Our binder covers a largely helical surface of IpgC, a chaperone from Shigella flexneri, where aspartates lie among tyrosines and other hydrophobic side chains. The binder is a nanobody, and we number each chain sequentially, without an antibody scheme. All structures and effects on binding here are computed, and none has been measured.

The target sequence is: MSLNITENESISTAVIDAINSGATLKDINAIPDDMMDDIYSYAYDFYNKGRIEEAEVFFRFLCIYDFYNVDYIMGLAAIYQIKEQFQQAADLYAVAFALGKNDYTPVFHTGQCQLRLKAPLKAKECFELVIQHSNDEKLKIKAQSYLDAIQDIKE

The starting nanobody is: QLQLVESGGGLVQAGGSMRLSCAASGSRYSGWMGWHRQAPGKQRELVAAIYHEETKYDDSVKGRFTISRDNTKNTVYLQMNSLKVEDTAVYYCAREVLKFGDDTEYWGQGTQVTVSS

Structure prediction before any mutation:
């Protein structure tokens, strides 16, 4: 075991040091689930503070550690979206939706990315799917606002 | 959906102690976690909050109340010492969940704390 884990801040430092030194998933598979959650929260804090490059490093690590964790994928997708890497963001949102369960949040954000990619027909399909299938009323209101704006532009 | 279950409330004499617990019904990424209270006829107010090693307390409870967390049980505690009649209120547990999307704040149903003189 190459990681020295003692405190939440120490855990983040230990993981960063391991990544920088070329540690593999085998070397870090011993990280407890609650410590992984703390790493996620620090990565989220970087995102919230606008330290997007630092947040990206952590979310890439999280995704490599557990490629099937929807929350990790959503975080990386959100970072790509902020960096205006819209195709990469859309691709990750698609994976997040496929792994999720009746959560249309990734589909809504795919729609936003498709607008920025100048694909309004694809965006319309995304927002319509949100309205048709989502249980989140606030999300459906947002999607409808986008649909209204798209229709106004084409006119 | 994350659900929060408060426990530990009840009746206590002034000067006494009480410990509130708040357990979450799911393993989610926690941001700020804490306690708010609402006395009859008053607005709900923050009592104490914790995030990692950082804590915040209302001035009226500093030195008397201590907030802590147990990550292995996904539980937050409020230790209330030297209780006063004015601490009488319904205490609500609140938890921020660090999720990419909307609705990142969750509340418990509340537990009554009554301090008698």
């Amino acid at each position: 075991m190459s990681l020295n884990i003692t405190e939440n801040e120490s855990i983040s430092t230990a993981v960063i040091d391991a990544i920088n030194s070329g540690a593999t998933l085998k070397d870090i598979n011993a990280i407890p689930d609650d410590m992984m959650d703390d790493i996620y929260s620090y990565a989220y804090d970087f995102y919230n503070k606008g330290r997007i490059e630092e947040a990206e490093v952590f979310f890439r690590f999280l995704c490599i550690y557990d490629f099937y964790n929807v929350d990790y994928i959503m975080g990386l997708a959100a970072i790509y979206q902020i960096k205006e890497q819209f195709q990469q963001a859309a691709d990750l949102y698609a994976v997040a939706f496929a792994l999720g369960k009746n959560d249309y949040t990734p589909v809504f954000h795919t729609g936003q990315c498709q607008l920025r990619l100048k694909a309004p027909l694809k965006a319309k399909e995304c927002f319509e799917l949100v309205i048709q299938h989502s249980n989140d009323e606030k999300l459906k209101i947002k999607a409808q606002s986008y649909l209204d704006a798209i229709q106004d532009i084409k006119e | 959906q994350l659900q929060l279950v408060e426990s530990g409330g009840g009746l206590v004499q002034a000067g006494g102690s009480m410990r509130l617990s708040c357990a979450a019904s799911g393993s989610r990424y926690s941001g700020w976690m804490g306690w708010h209270r609402q006395a009859p006829g008053k607005q709900r107010e923050l009592v104490a909050a914790i995030y990692h090693e950082e804590t915040k307390y209302d001035d009226s409870v500093k030195g008397r109340f201590t907030i802590s967390r147990d990550n292995t049980k996904n539980t937050v505690y409020l230790q209330m010492n030297s209780l006063k009649v004015e601490d009488t209120a319904v205490y609500y547990c609140a938890r921020e969940v660090l999720k990419f999307g909307d609705d990142t704040e969750y509340w418990g149903q509340g537990t009554q704390v009554t301090v008698s003189s």

At the outset, the binder's Tyr29 in CDR1 lies against target Asp37, Tyr40, Asp71 and Tyr72. In CDR2, Tyr51 and His52 face the target helix from Asp38 to Asp45, while CDR3 sets Phe100 among hydrophobic target residues. Each variant is built on the best design so far, which we call the parent sequence.

Changing histidine 52 to leucine is predicted to be roughly neutral for affinity. Histidine rests against target Asp38 and Tyr42, and leucine against Ser41 and Tyr42, so the tyrosine seems to accept either neighbor. We keep the starting sequence.

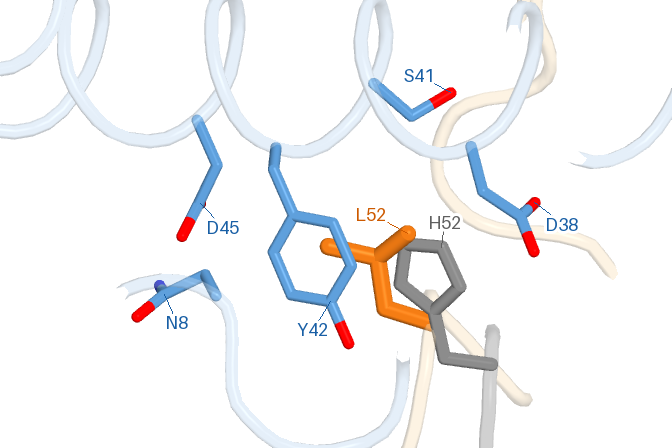
Histidine 52 to leucine is shown with the old side chain gray, the new one orange, and target residues, including Asp38, Ser41 and Tyr42, blue. The close-ups each come from a single predicted structure, whose polar contacts are dashed; some don't hold up in repeat predictions, and the text doesn't count them.

Tyrosine 51 to phenylalanine on the binder: predicted binding goes up against the parent sequence. Removing the hydroxyl costs hydrogen bonds to target Asp45 and the Ser41 backbone, but the ring lies against both residues. Burying a hydroxyl means stripping away its water, and perhaps those bonds do not repay the cost. We carry Phe51 forward.

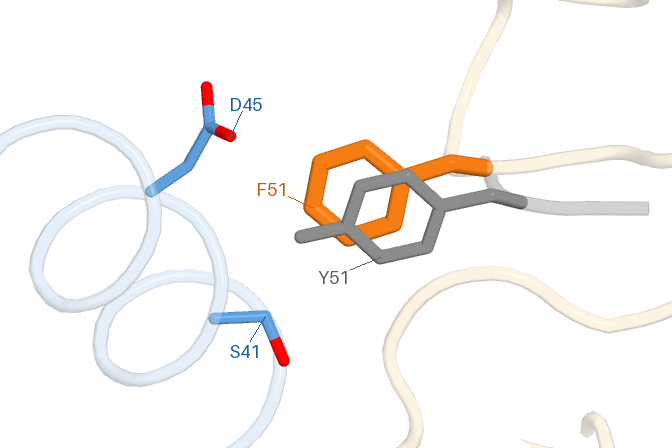
Tyrosine 51 to phenylalanine appears beside target Ser41 and Asp45.

With arginine 28 to asparagine and histidine 52 to valine, the binder is expected to hold the target about as firmly. Valine preserves the contacts with target Asp38 and Tyr42, while asparagine gives up arginine's packing and salt bridge with target Asp37. A new hydrogen bond from the binder's Ser30 backbone to target Ser41 may help compensate. Neither mutation is kept.

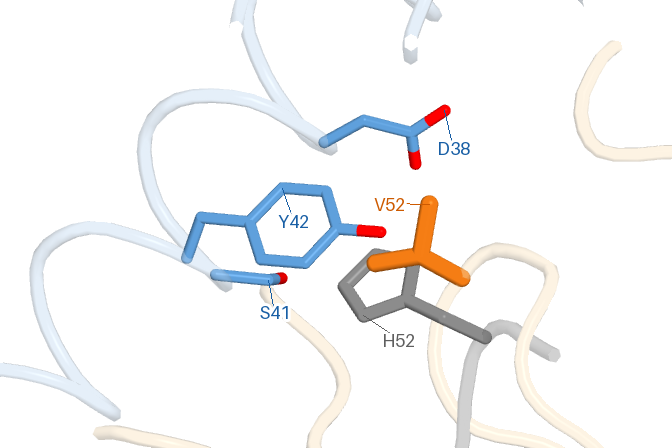
Histidine 52 to valine is drawn with target Asp38, Ser41 and Tyr42.

The tyrosine 29 to asparagine mutation reduces predicted affinity. Asparagine still touches target Tyr40 and hydrogen-bonds to Asp71, but loses tyrosine's contacts with target Asp37 and Asn69. The binder's Arg28 also lets go of Asp37, suggesting that this loop is now less well anchored. The parent sequence stands.

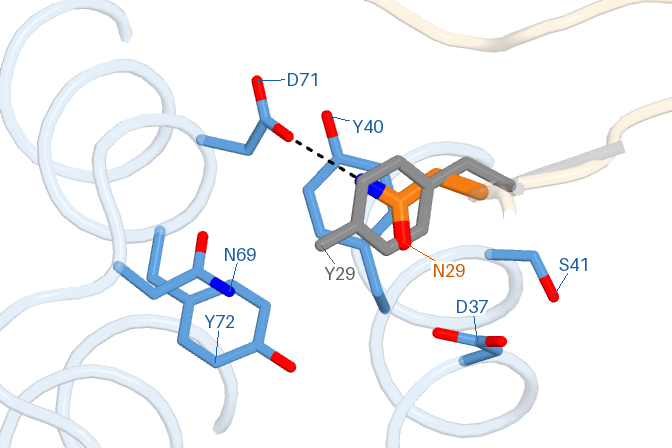
Tyrosine 29 to asparagine is seen among target Asp37, Tyr40, Asn69 and Asp71.

Tyrosine 29 to glutamate and serine 30 to methionine: modeled binding falls far below that of the parent sequence. Methionine reaches target Tyr40, where serine only grazed Ser41, but position 29 loses every stable contact. Repulsion from target Asp37 and Asp71 is a plausible cause, though we cannot separate the two mutations. Both are dropped.

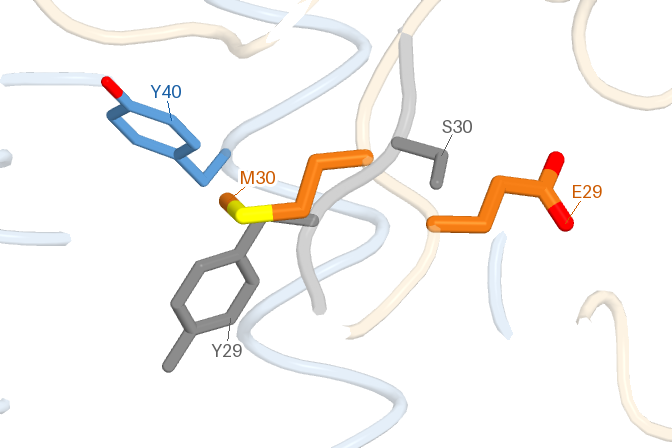
Tyrosine 29 to glutamate and serine 30 to methionine appear near target Tyr40, with the old binder overlaid on the new pose.

With methionine 33 to glutamine and histidine 52 to leucine, the binder is predicted to grip more firmly. Position 33 has no lasting target contact before or after, and leucine meets target Asp38 and Tyr42 just as histidine does, so these contacts do not explain the gain. Elsewhere, the binder's Ser30 backbone bonds to target Ser41, and framework Arg69 replaces Lys73 in a salt bridge to target Asp38. Both mutations enter the parent sequence.

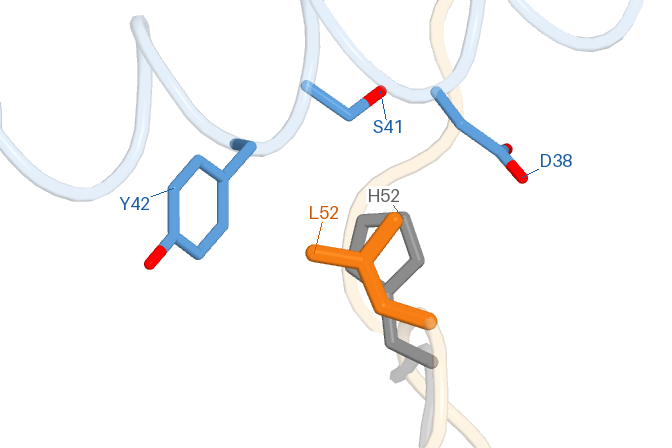
Histidine 52 to leucine is shown against target Asp38, Ser41 and Tyr42.

Changing tyrosine 29 to asparagine and phenylalanine 51 to tyrosine sharply reduces computed affinity. The restored hydroxyl bonds to the backbone of target Ser41 again, while position 29 loses target Asp37, Asn69 and Tyr72. This agrees with the earlier single mutations, where each of these residues was the less favored choice. We keep neither.

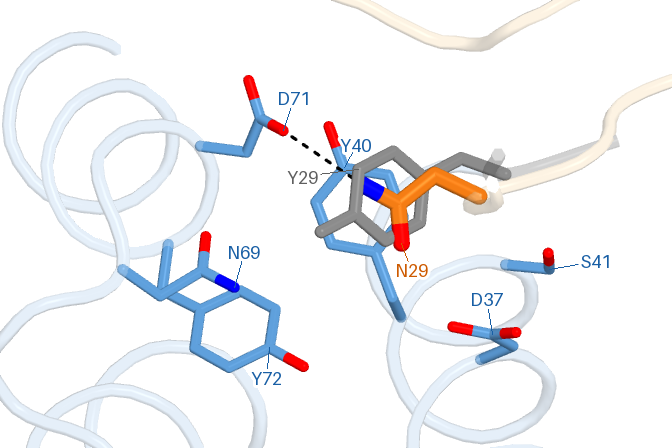
Tyrosine 29 to asparagine is drawn with target Asp37, Tyr40, Asn69, Asp71 and Tyr72.

Tyrosine 29 to asparagine, serine 30 to threonine, lysine 99 to arginine and aspartate 103 to asparagine: predicted binding edges up. Asn29 again gives up much of tyrosine's packing, but now its backbone bonds to target Asp37. Thr30 also bonds to that aspartate, through both backbone and side chain, while keeping the link to target Ser41. In CDR3, Arg99 retains the salt bridge to target Asp71, and both it and Asn103 preserve hydrogen bonds to target Tyr44. The network around Asp37 may be what makes asparagine acceptable at 29, although no single mutation can take the credit. All four are carried forward.

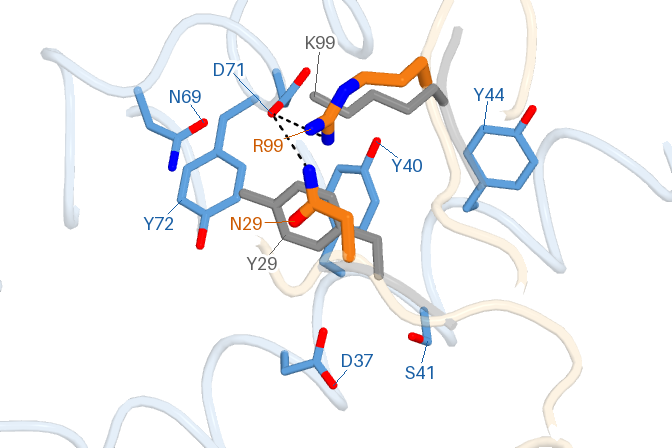
Tyrosine 29 to asparagine and lysine 99 to arginine appear with target Asp37, Tyr40, Tyr44 and Asp71.

With leucine 52 to glutamate and arginine 99 to glutamate, the binder is expected to hold far less firmly. In the parent sequence, leucine lies on target Ser41 and Tyr42, and arginine pairs with target Asp71. The variant cannot be placed reliably, so we have no new contacts to read, but two added carboxylates would plausibly be repelled by this acidic surface. We set it aside.

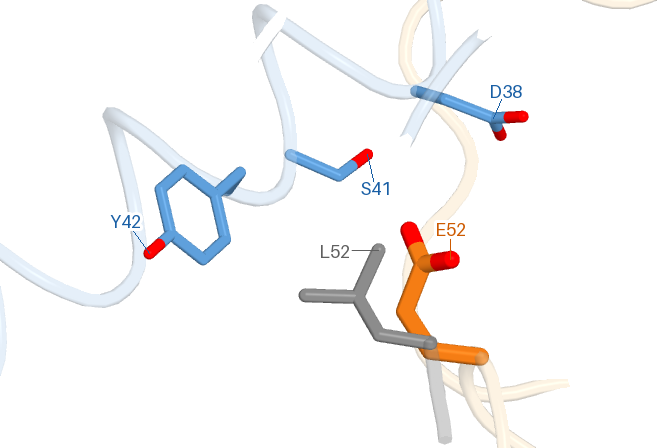
Leucine 52 to glutamate is shown with target Asp38, Ser41 and Tyr42.

Mutating arginine 28 to valine, threonine 30 to serine, threonine 55 to isoleucine and asparagine 103 to proline lowers predicted affinity. Valine only brushes target Asp37, and binder positions 29 and 30 lose their hydrogen bonds to it. Proline cannot replace asparagine's bond to target Tyr44, and position 55 makes no stable contact either way. The lost polar contacts may share the blame, and the parent sequence stays.

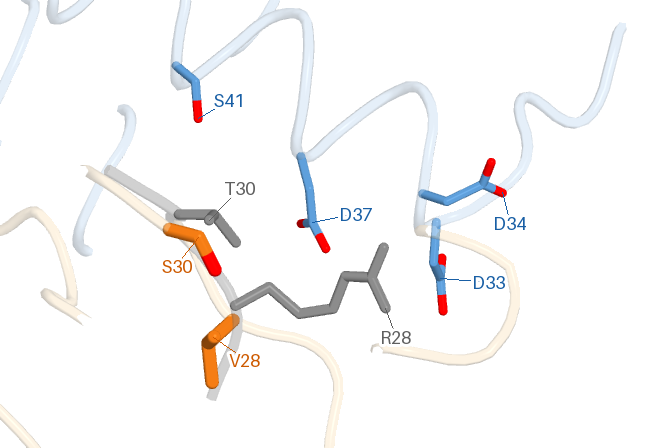
Threonine 30 to serine and arginine 28 to valine are seen beside target Asp33, Asp34, Asp37 and Ser41.

Leucine 52 to isoleucine and arginine 99 to isoleucine: computed binding drops steeply. Position 52 still touches target Ser41 and Tyr42. Position 99 keeps its backbone bond to target Tyr44 but loses the salt bridge to Asp71. That loss probably contributes, though isoleucine's branching near the backbone could also matter at either site. Neither mutation is retained.

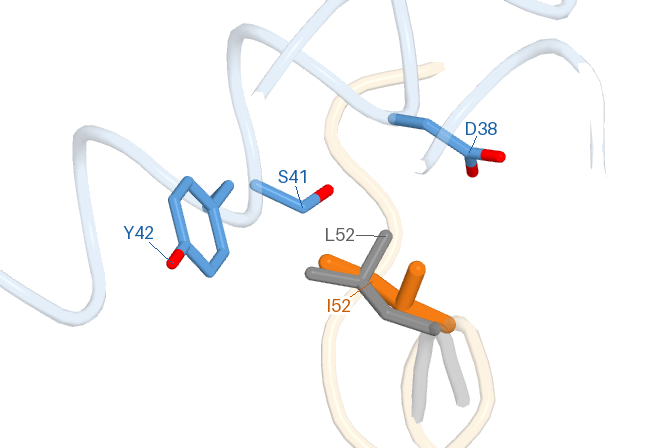
Leucine 52 to isoleucine appears with target Asp38, Ser41 and Tyr42, the old binder superimposed on the new pose.

With asparagine 29 to tyrosine and aspartate 102 to glutamine, the modeled hold on the target weakens. Glutamine removes a negative charge near target Asp136, but makes only glancing contact. The returning tyrosine finds no stable partner, where asparagine engaged target Asp37, Tyr40 and Asp71, and binder Thr30 loses its bonds to Asp37. The preferred residue at 29 seems to depend on the surrounding sequence. We discard this pair.

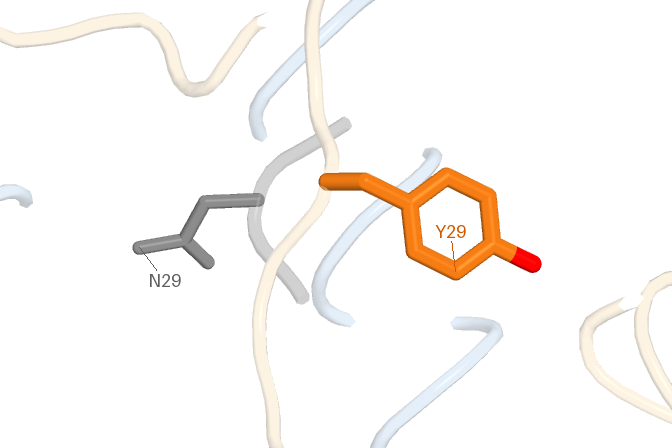
Asparagine 29 to tyrosine is shown with the old binder laid over the new pose and no target residue near enough to draw.

Changing threonine 30 to histidine and leucine 98 to phenylalanine slightly reduces predicted affinity. Histidine rests against target Asp37 without threonine's hydrogen bonds to it, and bonds to Asp38 instead. Phenylalanine keeps the backbone bond to target Tyr40 and the contact with Tyr44, but loses leucine's packing against Tyr40. The new bond may soften these losses, but the parent sequence remains.

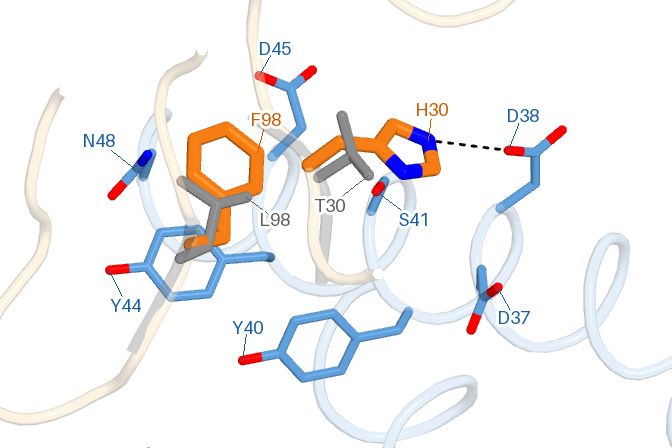
Leucine 98 to phenylalanine and threonine 30 to histidine are drawn with target Asp37, Asp38, Tyr40 and Tyr44.

Threonine 30 to phenylalanine and leucine 98 to alanine: expected binding is far below that of the parent sequence. Phenylalanine merely skims target Ser41, and the bonds from binder positions 29 and 30 to target Asp37 disappear. Alanine keeps its backbone bond to target Tyr40 but packs only against Tyr44. CDR1 and CDR3 may both be loosened, and we keep neither mutation.

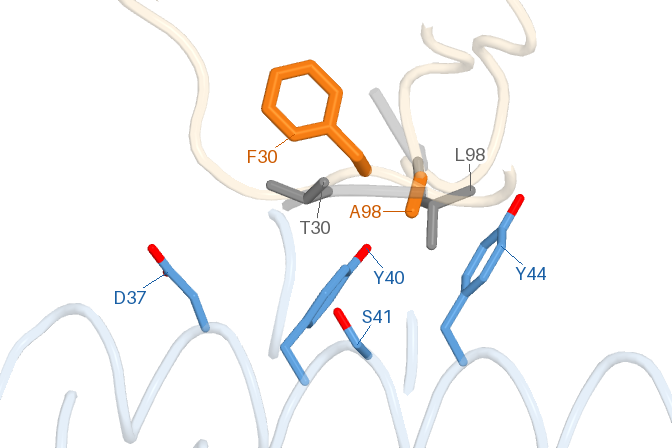
Leucine 98 to alanine and threonine 30 to phenylalanine appear beside target Asp37, Tyr40, Ser41 and Tyr44.

With threonine 30 to serine and arginine 99 to serine, the binder is predicted to hold less firmly. Both positions keep their backbone hydrogen bonds. What goes is threonine's side-chain bond to target Asp37 and arginine's salt bridge to target Asp71, suggesting that one or both add something beyond the backbone contacts. The parent sequence is unchanged.

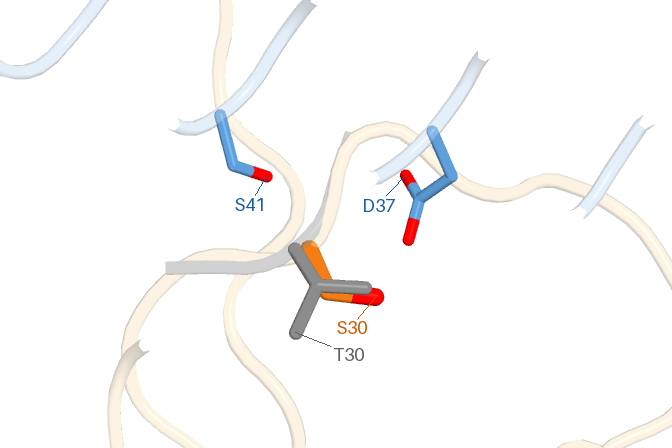
Threonine 30 to serine is shown next to target Asp37 and Ser41.

Mutating arginine 28 to histidine and phenylalanine 100 to leucine greatly reduces modeled affinity. Histidine scarcely reaches target Asp37, where arginine rested. Leucine still meets target Tyr44, Tyr47, Phe59 and Gly75, but loses Tyr40, Met74 and Ala78. It probably underfills this pocket, though the mutation at 28 may contribute too. Both are dropped.

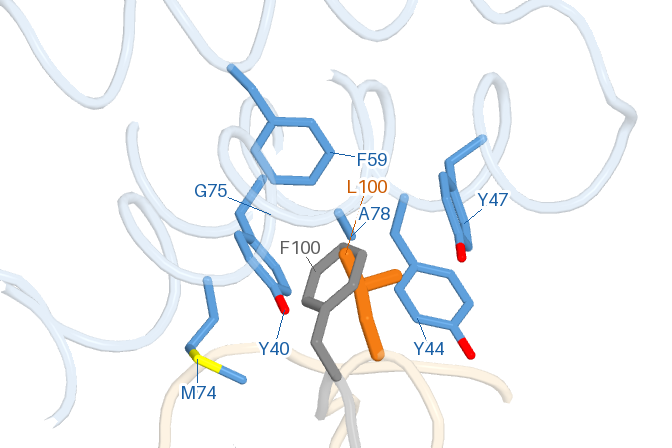
Phenylalanine 100 to leucine is seen among target Tyr40, Tyr44, Tyr47, Phe59, Met74, Gly75 and Ala78.

Arginine 28 to lysine and leucine 98 to methionine: predicted binding is sharply down. Position 28 leaves target Asp37 for a salt bridge with Asp71, while binder Asn29 loses target Asp71 and Tyr40. Methionine keeps the backbone bond to Tyr40 but no longer packs against it. Even conservative mutations, it seems, can rearrange neighboring contacts, and we retain the parent sequence.

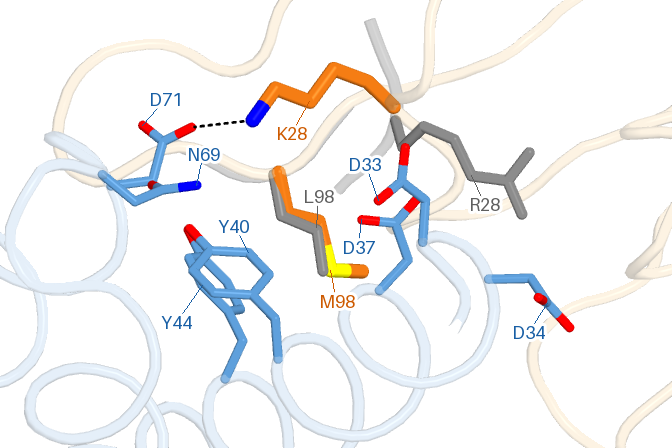
Leucine 98 to methionine and arginine 28 to lysine appear with target Asp37, Tyr40, Tyr44 and Asp71.

The best design overall therefore carries Asn29, Thr30, Gln33, Phe51, Leu52, Arg99 and Asn103. It is predicted to bind far better than the starting nanobody, and its interface is modeled with confidence.

Its sequence is: QLQLVESGGGLVQAGGSMRLSCAASGSRNTGWQGWHRQAPGKQRELVAAIFLEETKYDDSVKGRFTISRDNTKNTVYLQMNSLKVEDTAVYYCAREVLRFGDNTEYWGQGTQVTVSS

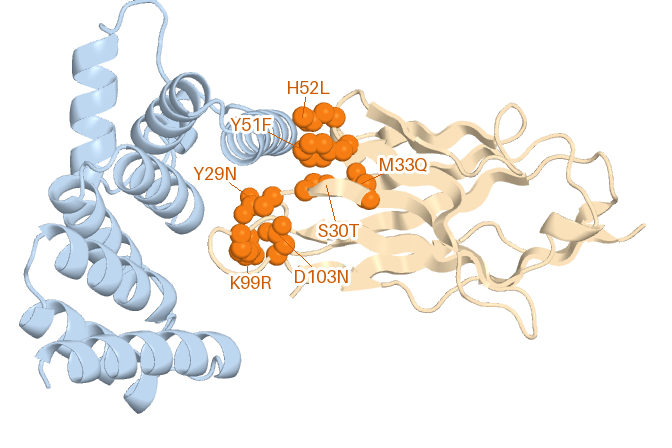
The whole final complex shows the target in pale blue and the binder in pale orange, with side chains that differ from the start as orange spheres.

So what does this target want from a binder? In CDR3, the predictions favor an aromatic ring at 100 to fill the hydrophobic pocket, leucine at 98 to lie against both target Tyr40 and Tyr44, and a positive side chain at 99 to pair with target Asp71. A polar residue at 103 supplies another hydrogen bond to Tyr44. In CDR2, they favor phenylalanine over tyrosine at 51, the one gain traced to a single mutation. Position 52 is more tolerant, with leucine, valine and histidine all able to rest on target Tyr42.

In CDR1, the predictions favor a loop anchored at target Asp37 and Asp71, either through Tyr29 or, in the best design, through the hydrogen bonds of Asn29 and Thr30, with Arg28 alongside. These positions are best chosen together. Mostly on the evidence of combined mutations, the predictions argue against glutamate at 29, 52 or 99, bulky side chains at 30, a smaller side chain at 100, and giving up the positive charge at 99.